# Side-chain preferences of a minibinder against a Roadblock/LAMTOR2 domain-containing protein

The site studied on this Roadblock/LAMTOR2 domain-containing protein posed a problem of mixed chemistry: a nonpolar helical patch bordered by charged and polar side chains. A binder had to cover the patch while leaving the surrounding groups either solvated or suitably paired. All structures and binding outcomes described here came from computation rather than experiment.

Target sequence: MQRSTIHQIVRSASGESPPARQLHDIDGINAVFGQSRERERGLSLLMLSTADGRAVAESSSLDVDGRRLAAMANSFLTLGETVSRELSLSEADYATICTRQGNVVLIRIQGDKPLTLTAVAGHDLNMAVLLFHARECASRLHAVLRPRAD

Starting 67-residue minibinder: QFRDLSKDEFKEFVERFAKKYPNNKEVRNFETILEAYDRDPEFSHFVLKSILEEDEDARKVYFELVQ

The two are predicted to dock like this:
Amino acid sequence: MQRSTIHQIVRSASGESPPARQLHDIDGINAVFGQSRERERGLSLLMLSTADGRAVAESSSLDVDGRRLAAMANSFLTLGETVSRELSLSEADYATICTRQGNVVLIRIQGDKPLTLTAVAGHDLNMAVLLFHARECASRLHAVLRPRAD
Amino acid sequence: QFRDLSKDEFKEFVERFAKKYPNNKEVRNFETILEAYDRDPEFSHFVLKSILEEDEDARKVYFELVQ
Repeated sequence: MQRSTIHQIVRSASGESPPARQLHDIDGINAVFGQSRERERGLSLLMLSTADGRAVAESSSLDVDGRRLAAMANSFLTLGETVSRELSLSEADYATICTRQGNVVLIRIQGDKPLTLTAVAGHDLNMAVLLFHARECASRLHAVLRPRAD
Repeated sequence: QFRDLSKDEFKEFVERFAKKYPNNKEVRNFETILEAYDRDPEFSHFVLKSILEEDEDARKVYFELVQ
């Protein structure tokens, strides 16, 4: 739970510039979210977050705190991946949370810095259909987020 | 319960379903799943079967096709 205020002060005093970062194509990500939600209007939330639980982009008709959701989604998927390793299974493909009110799908998008896609739909959308659209969304995001060689 | 459909059978299923039940919400989903069929046929079968368990209209068309 540690606020790293002391560490931030020390880093600032060192005078080092942060290393160059790969920027996310936010416009590309939002375009993919828009296309996905247009193809299936039952997708109540799509969110992309970093592996350390920070929100990158969100498209939602739900009233949720995206930053808190991003942290919880990453923790949940990471625990699922740990369970898979404990059972000597292959790398986890996706995780789901199924409720009477709706369903959540969590998918790891592989890359230099892995990302987490969270997709949510209400009870009217079949779980397998939600998973299908989440996998399609993840595939399109993977293509958009690929580093450009040119 | 539900056997896997070949791509040609899946295409025929979607065509019959859309004609018989044009207002059913699953028409768009079946069309989208058919577009993705070659990418992952096993997943397309999984999604079809899940919908068949919940949608009576889809079950009727499926059994007419495979009987």

The starting binder faced the target with its second and third helices. Its Thr32, Ile33, Ala36, Phe43 and Val47 gathered around target Phe132, while its Phe46 and Ile51 rested on target Ala128 and Val129, respectively. Hydrogen bonds and salt bridges lined the rim. Each variant was made from and compared with the reference, meaning the best design so far, initially the starting binder. All swaps refer to binder residues.

## 1. Ile33→Val

Against the target, Ile33→Val made for an essentially unchanged binder in the prediction. Both side chains reached target Phe132 from the second helix, suggesting that the extra carbon of isoleucine contributed little. Binder Asn29 also gained a hydrogen bond to target Glu40, but the starting design remained the reference.

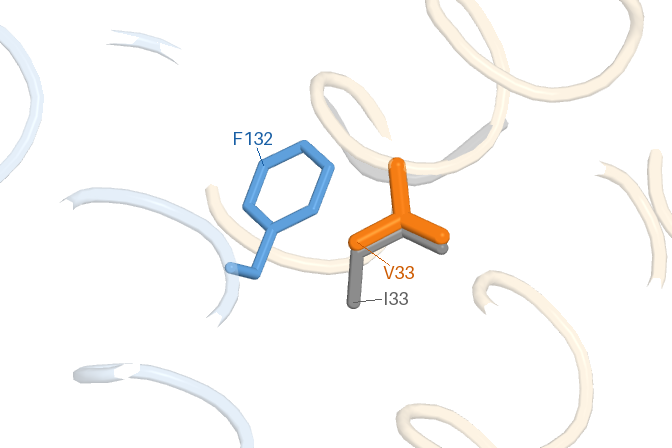
Ile33→Val is shown beside target Phe132, with the old side chain in gray, the new one in orange and the target in blue. These views use one predicted model apiece and draw its polar contacts as dashes; the description keeps to bonds found in a majority of the models.

## 2. Glu26→Ser/Asn29→Leu/Ser50→Thr/Glu54→Arg

When the binder took on Glu26→Ser/Asn29→Leu/Ser50→Thr/Glu54→Arg, its predicted engagement with the target was severely impaired. In the reference, binder Glu26 grazed target Val129, Asn29 hydrogen-bonded to target His133, and Ser50 and Glu54 hydrogen-bonded to target Asn126. The variant could not be placed reliably. Disruption of these polar contacts was a plausible cause, although no individual swap could be blamed.

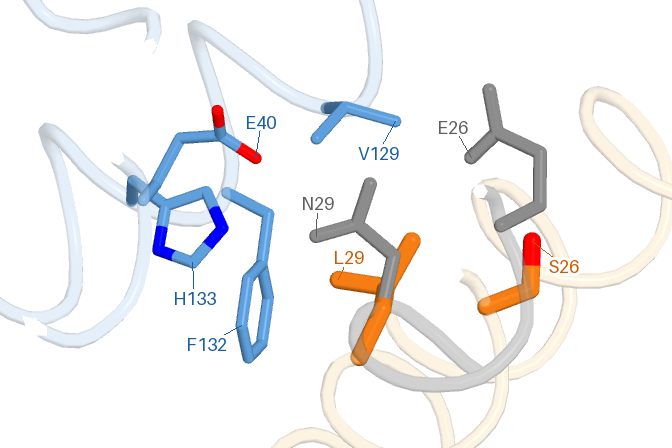
Asn29→Leu and Glu26→Ser are shown with target Glu40, Val129, Phe132 and His133.

## 3. Ser50→Tyr

Carrying Ser50→Tyr, the modelled complex appeared far less stable than the reference. Binder Ser50, in the third helix, had hydrogen-bonded to Asn126 in a target loop, whereas the tyrosine variant had no dependable binding geometry. Tyrosine holds its hydroxyl beyond a bulky ring, which may have been incompatible with so close an approach.

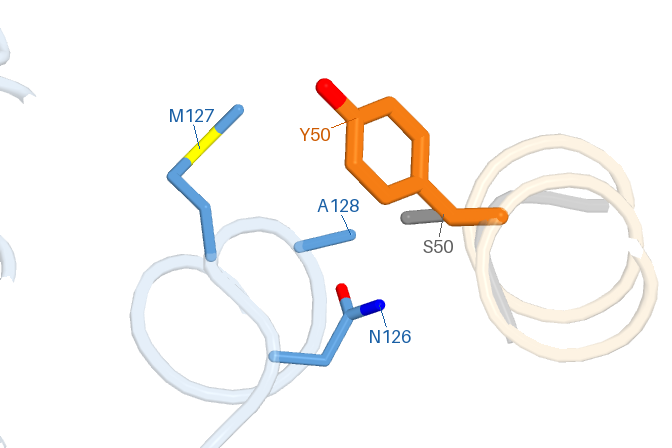
Ser50→Tyr is shown with target Asn126, Met127 and Ala128.

## 4. Arg28→Tyr/Ile33→Leu/Phe43→Asp/Glu54→Ser

Arg28→Tyr/Ile33→Leu/Phe43→Asp/Glu54→Ser was predicted to make a far worse binder, and the new contacts could not be assigned. Binder Phe43 had lain against target Leu131, Phe132 and Arg135, so a small carboxylate there probably sacrificed nonpolar coverage. The other swaps, which affected contacts with target Phe132 and Asn126 and a glancing approach to target Glu38 and Arg39, could also have contributed.

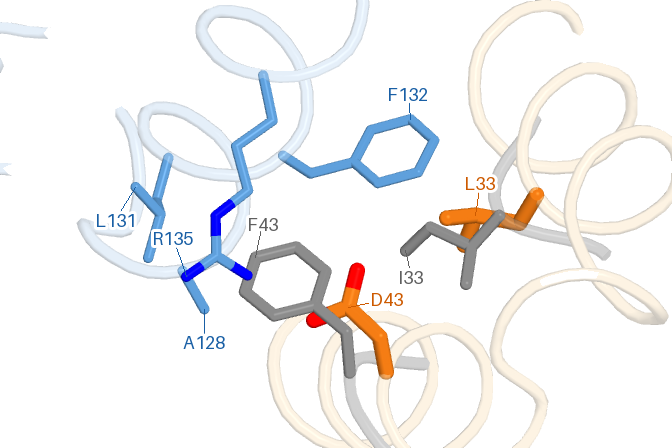
Phe43→Asp and Ile33→Leu are shown with target Ala128, Leu131, Phe132 and Arg135.

## 5. Ser50→Thr

With Ser50→Thr alone, the binder's engagement was expected to be greatly impaired. The serine had hydrogen-bonded to target Asn126, and no trustworthy arrangement emerged with threonine. Because threonine keeps the hydroxyl, its added methyl group may have crowded the site or suited the helix poorly. This swap could have sufficed to cause the loss in variant 2, although that did not clear its companions.

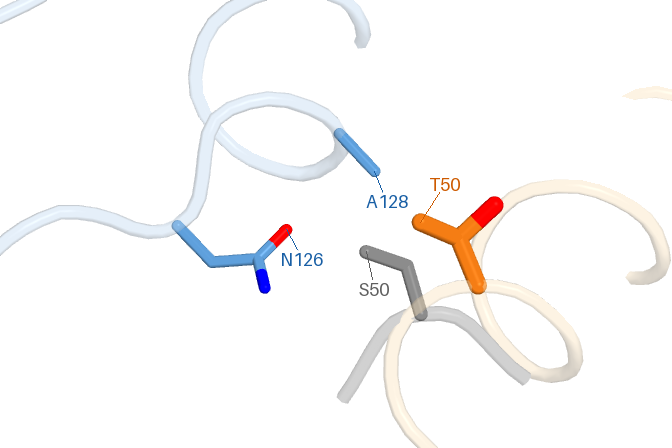
Ser50→Thr is shown with target Asn126 and Ala128.

## 6. Phe43→His

Carrying Phe43→His, the computed complex appeared less stable than the reference. Histidine kept this third-helix position in contact with target Leu131, Phe132 and Arg135, and added a hydrogen bond to the arginine. Elsewhere, binder Asn29 bonded to target Glu40 and binder Glu54 settled against target Asn126. These additions apparently failed to offset a smaller, more polar ring on the nonpolar patch.

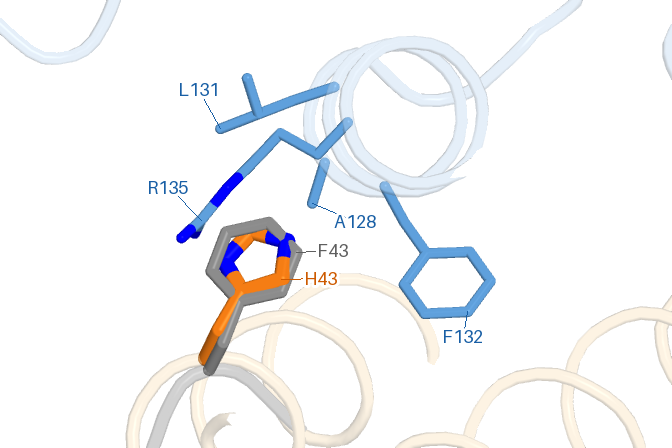
Phe43→His is shown with target Ala128, Leu131, Phe132 and Arg135.

## 7. Asn29→His

Against the target, Asn29→His made for a worse predicted binder. This second-helix position gave up its hydrogen bond to target His133, bonding instead to target Glu40 and leaning on target Leu125 and Val129. The result suggested that the compact amide and its original partner were worth more than the contacts available to the ring.

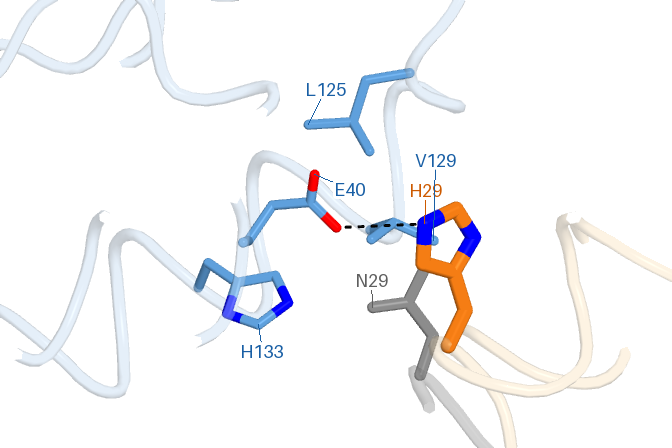
Asn29→His is shown with target Glu40, Leu125, Val129 and His133.

## 8. Asn29→Glu/Ile33→Leu/Arg39→His/Glu54→Gln

Once the binder took on Asn29→Glu/Ile33→Leu/Arg39→His/Glu54→Gln, its computed engagement fell sharply. The original residues had contacted target His133, Phe132, Glu136 and Asn126, respectively, but the variant's position on the target was uncertain. Losing the salt bridge from binder Arg39 or placing an acid near target Glu40 might have mattered, although the effects could not be separated.

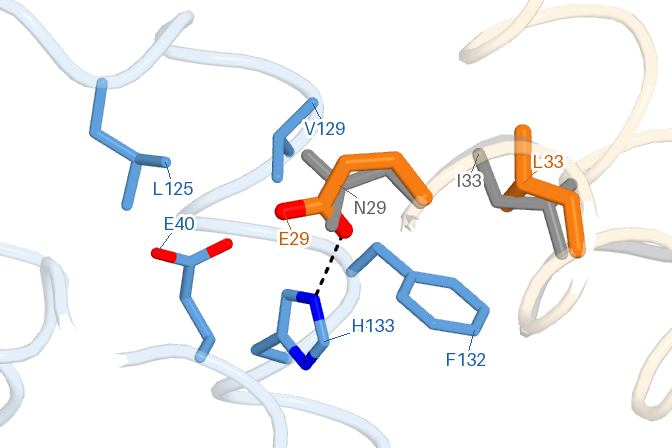
Asn29→Glu and Ile33→Leu are shown with target Glu40, Leu125, Val129, Phe132 and His133.

## 9. Ile33→Leu/Glu35→Tyr/Arg39→Gly/Ser50→Met

With Ile33→Leu/Glu35→Tyr/Arg39→Gly/Ser50→Met, the modelled complex appeared much less stable than the reference and lacked a well-defined orientation. The swaps removed the charges that had paired binder Glu35 with target Arg39, and binder Arg39 with target Glu136. They also altered a neighbour of target Phe132, introduced a flexible glycine into a helix and replaced the sensitive binder Ser50, leaving several possible causes.

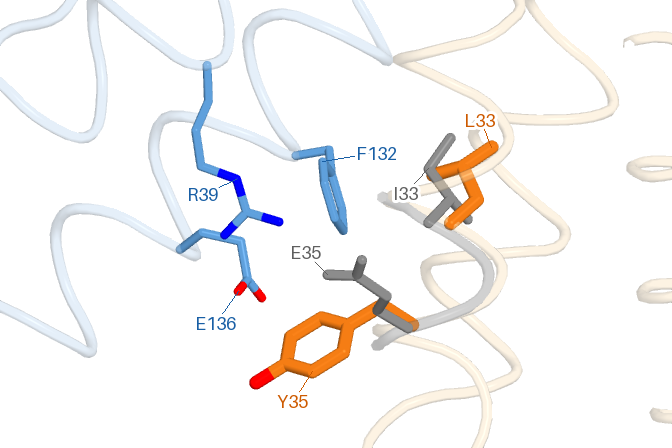
Glu35→Tyr and Ile33→Leu are shown with target Arg39, Phe132 and Glu136, with the variant laid onto the earlier design's pose.

## 10. Val47→Ile

Val47→Ile made for a worse binder in the prediction. From the third helix, valine had nestled against target Ala128, Val129 and Phe132. The larger isoleucine may have overfilled this space, although the variant's placement was too uncertain to confirm any crowding.

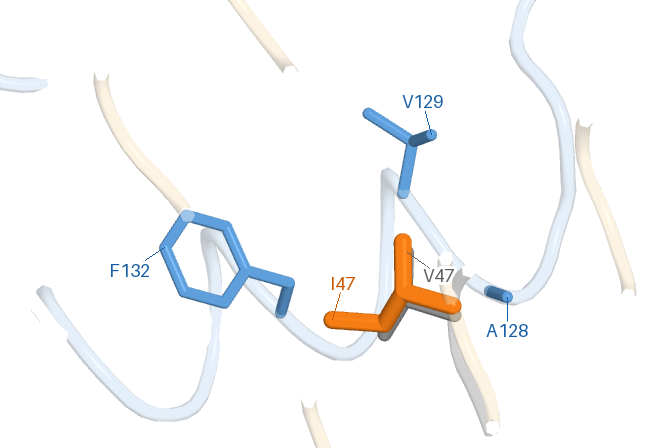
Val47→Ile is shown with target Ala128, Val129 and Phe132.

## 11. Ser50→Asp

When the binder took on Ser50→Asp, its predicted engagement was strongly impaired. No reliable model showed whether aspartate could maintain the hydrogen bond to target Asn126. Burying a charge may have been costly, but tyrosine and threonine had also fared very poorly, so limited room was the simplest shared explanation.

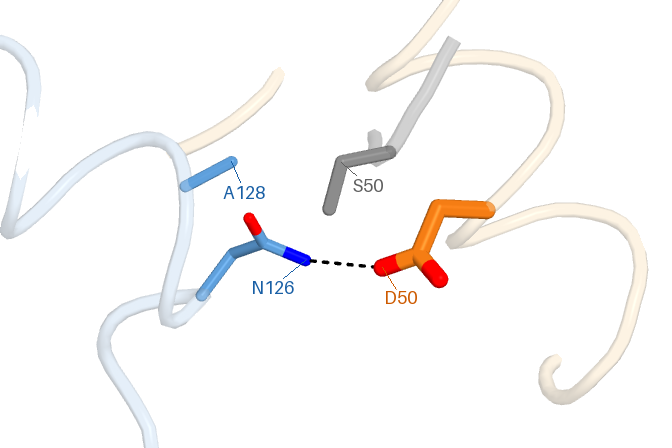
Ser50→Asp is shown with target Asn126 and Ala128.

## 12. Glu31→Lys

Carrying Glu31→Lys, the computed complex appeared more stable than the reference, and this variant became the new reference. Neither side chain at this second-helix position made persistent contact with the target. Binder Asn29 gained a hydrogen bond to target Glu40, but that bond had also appeared in variants 1 and 6 without improvement. The contacts therefore did not explain the benefit of this charge reversal.

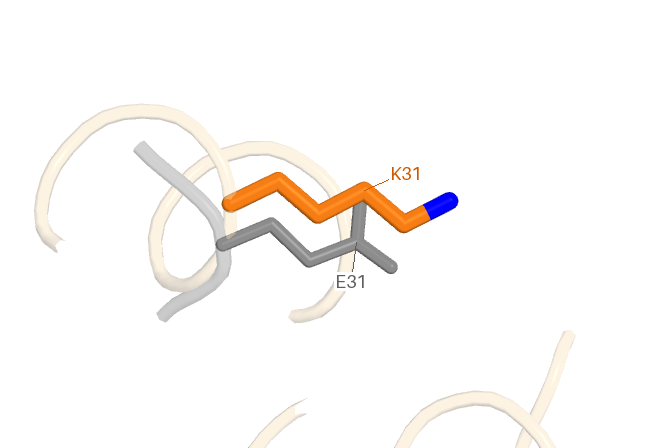
Glu31→Lys is shown with no target residue close enough to be drawn.

## 13. Phe43→Glu

Against the target, Phe43→Glu was predicted to make a far worse binder. Glutamate still touched target Phe132 and formed a salt bridge with target Arg135, but the ring's packing against Leu131 and Arg135 was gone. Binder Val47 also lost contact with target Val129. Charge pairing seemed a poor substitute for broad nonpolar coverage.

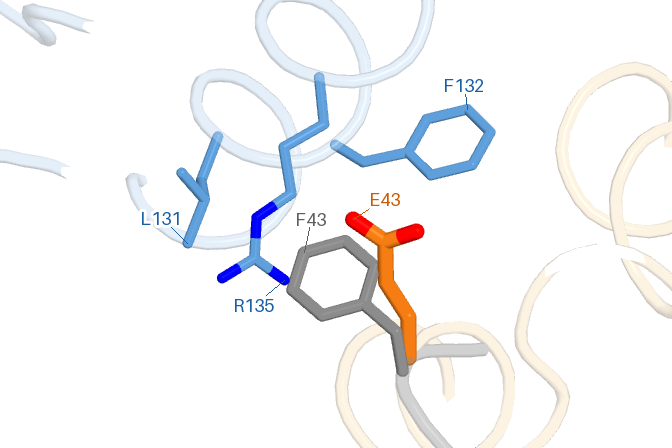
Phe43→Glu is shown with target Leu131, Phe132 and Arg135.

## 14. Ala36→Trp/Asp40→Gln/Phe43→Leu/Glu54→Tyr

With Ala36→Trp/Asp40→Gln/Phe43→Leu/Glu54→Tyr, engagement was expected to be severely impaired, and no convincing binding mode emerged. Tryptophan added considerable bulk where binder Ala36 had met target Phe132, while glutamine removed the charge that paired binder loop residue Asp40 with target Arg135. The binder's Phe43 ring and its Glu54 partner for target Asn126 were replaced too, so the cause remained unresolved.

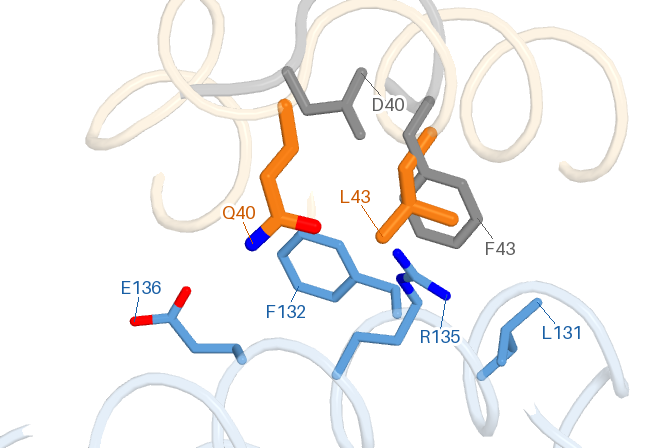
Phe43→Leu and Asp40→Gln are shown with target Leu131, Phe132, Arg135 and Glu136.

## 15. Glu26→Arg/Arg28→Met/Ile33→Phe/Phe43→Val

Carrying Glu26→Arg/Arg28→Met/Ile33→Phe/Phe43→Val, the modelled complex appeared far less stable than the reference. Binder Phe33 reached target Val129 as well as Phe132, but Val43 retained only target Phe132. Binder Arg26 merely brushed target Asn126, and Met28 lacked the arginine's hydrogen bond to the backbone of target Glu38. Binder Lys25 and Asp40 also lost their links to target Asp124 and Arg135, respectively. Together, these losses probably outweighed the added packing.

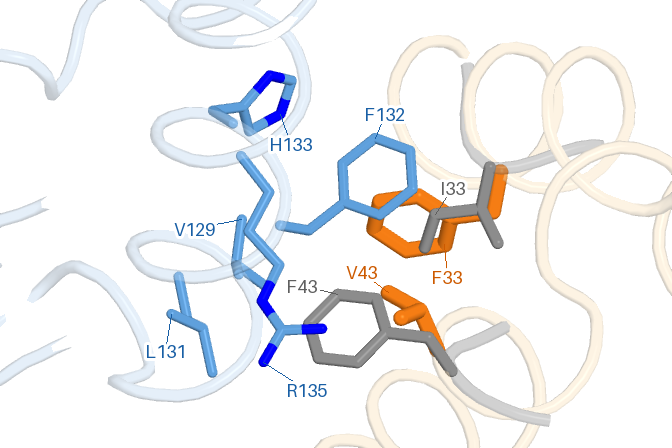
Phe43→Val and Ile33→Phe are shown with target Val129, Leu131, Phe132, His133 and Arg135.

## 16. Thr32→Leu

Thr32→Leu made for a far better predicted binder and joined Lys31 in the reference. Both residues lay against target Arg39 and Phe132, so the partners alone did not account for the gain. Leucine plausibly covered the aromatic ring and the arginine's hydrocarbon stem more fully, and its higher helix propensity may have steadied the second helix. The improvement came despite the loss of the salt bridge between binder Glu35 and target Arg39.

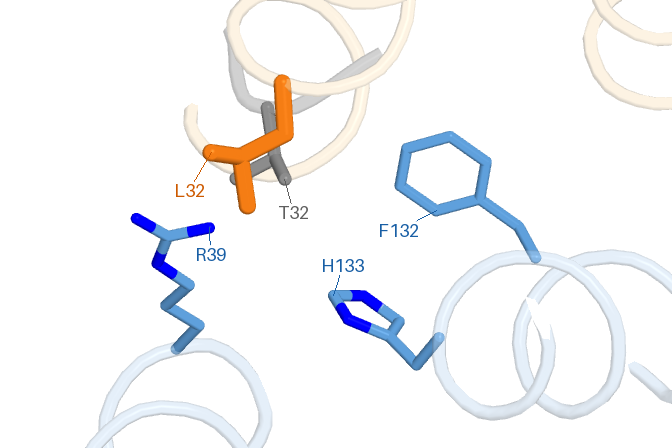
Thr32→Leu is shown with target Arg39, Phe132 and His133.

## 17. Glu26→Tyr/Leu32→Phe/Arg39→Ala/His45→Asn

When the binder took on Glu26→Tyr/Leu32→Phe/Arg39→Ala/His45→Asn, its predicted engagement was enhanced, and all four swaps entered the reference. Binder Tyr26 rested on target Asn126, whereas glutamate had only skimmed target Val129. Binder Phe32 kept leucine's partners, Ala39 gave up the salt bridge to target Glu136, and position 45 had no lasting contact before or after.

Target Arg39 regained its salt bridge with binder Glu35, and its packing against binder Arg28 gave way to a hydrogen bond through its own backbone. The added aromatic surface may have helped, but no swap could be credited individually.

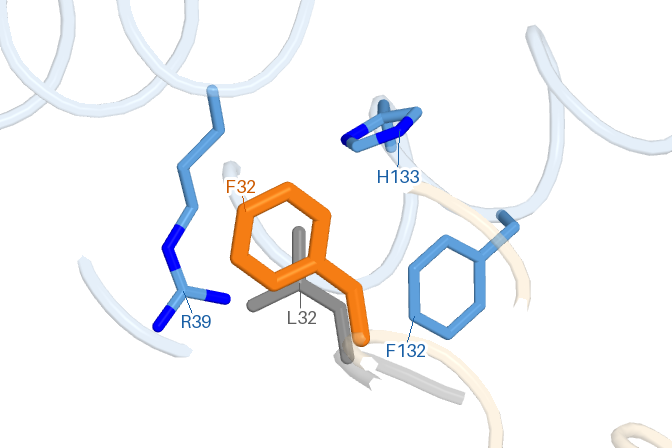
Leu32→Phe is shown with target Arg39, Phe132 and His133.

## 18. Phe43→Asp

Carrying Phe43→Asp, the computed complex appeared less stable than the reference, which was retained. Aspartate exchanged the ring's packing against target Leu131, Phe132 and Arg135 for a salt bridge to Arg135, while binder Asp40 lost its own bridge to that residue. Binder Val47 gained contact with target Phe132, apparently without making up for the missing ring.

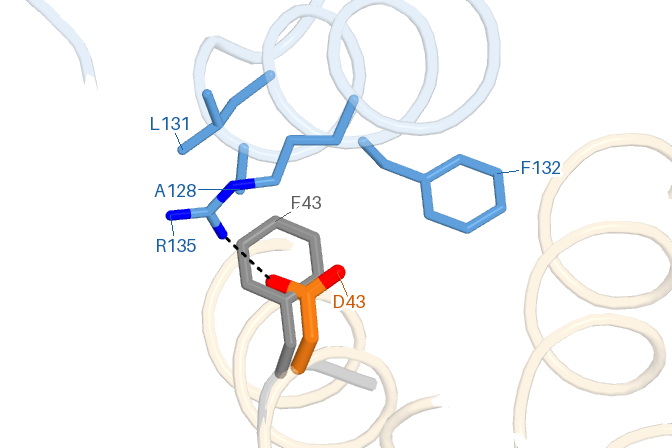
Phe43→Asp is shown with target Ala128, Leu131, Phe132 and Arg135.

## The resulting design and the preferences of the site

Variant 17 was the best overall. It differed from the start by Glu26→Tyr/Glu31→Lys/Thr32→Phe/Arg39→Ala/His45→Asn and was predicted to be a far better binder, with a confidently modelled interface.

Final sequence: QFRDLSKDEFKEFVERFAKKYPNNKYVRNFKFILEAYDADPEFSNFVLKSILEEDEDARKVYFELVQ

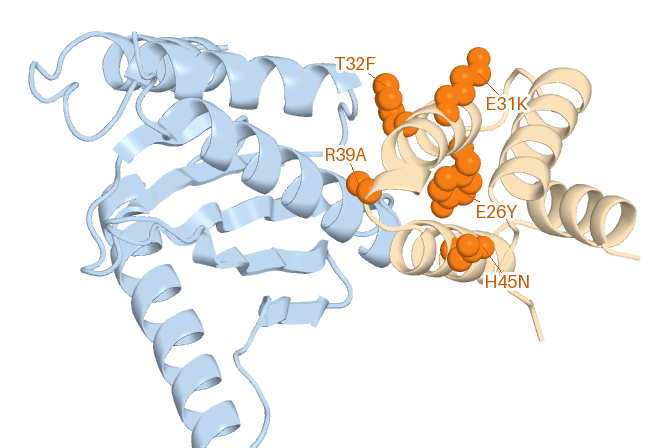
The whole final complex is shown with the target in pale blue, the binder in pale orange and the side chains that differ from the start as orange spheres.

The predictions favored a closely fitted nonpolar surface around target Phe132. At binder position 32 they preferred a large hydrophobic residue, with leucine supported by a single swap and phenylalanine only in combination. Phe43 outperformed histidine and both acids, even though each formed a polar bond to target Arg135. Binder position 47 preferred valine to isoleucine, whereas position 33 accepted either. Binder Ala36, Phe46 and Ile51 completed this surface but were never varied alone.

At the rim, the predictions favored compact polar residues: binder Ser50 facing target Asn126, and binder Asn29 between target Glu40 and His133. The best design also used its Tyr26, Arg28, Glu35, Asp40 and Glu54 at the interface, although their individual contributions were not isolated. Lys31 was favored without any steady contact, and the salt bridge to target Glu136 could be given up in a successful combination. The changes to avoid, according to the predictions, were enlarging binder residues 29, 47 or 50 and trading the Phe43 ring for a hydrogen bond or a charge pair.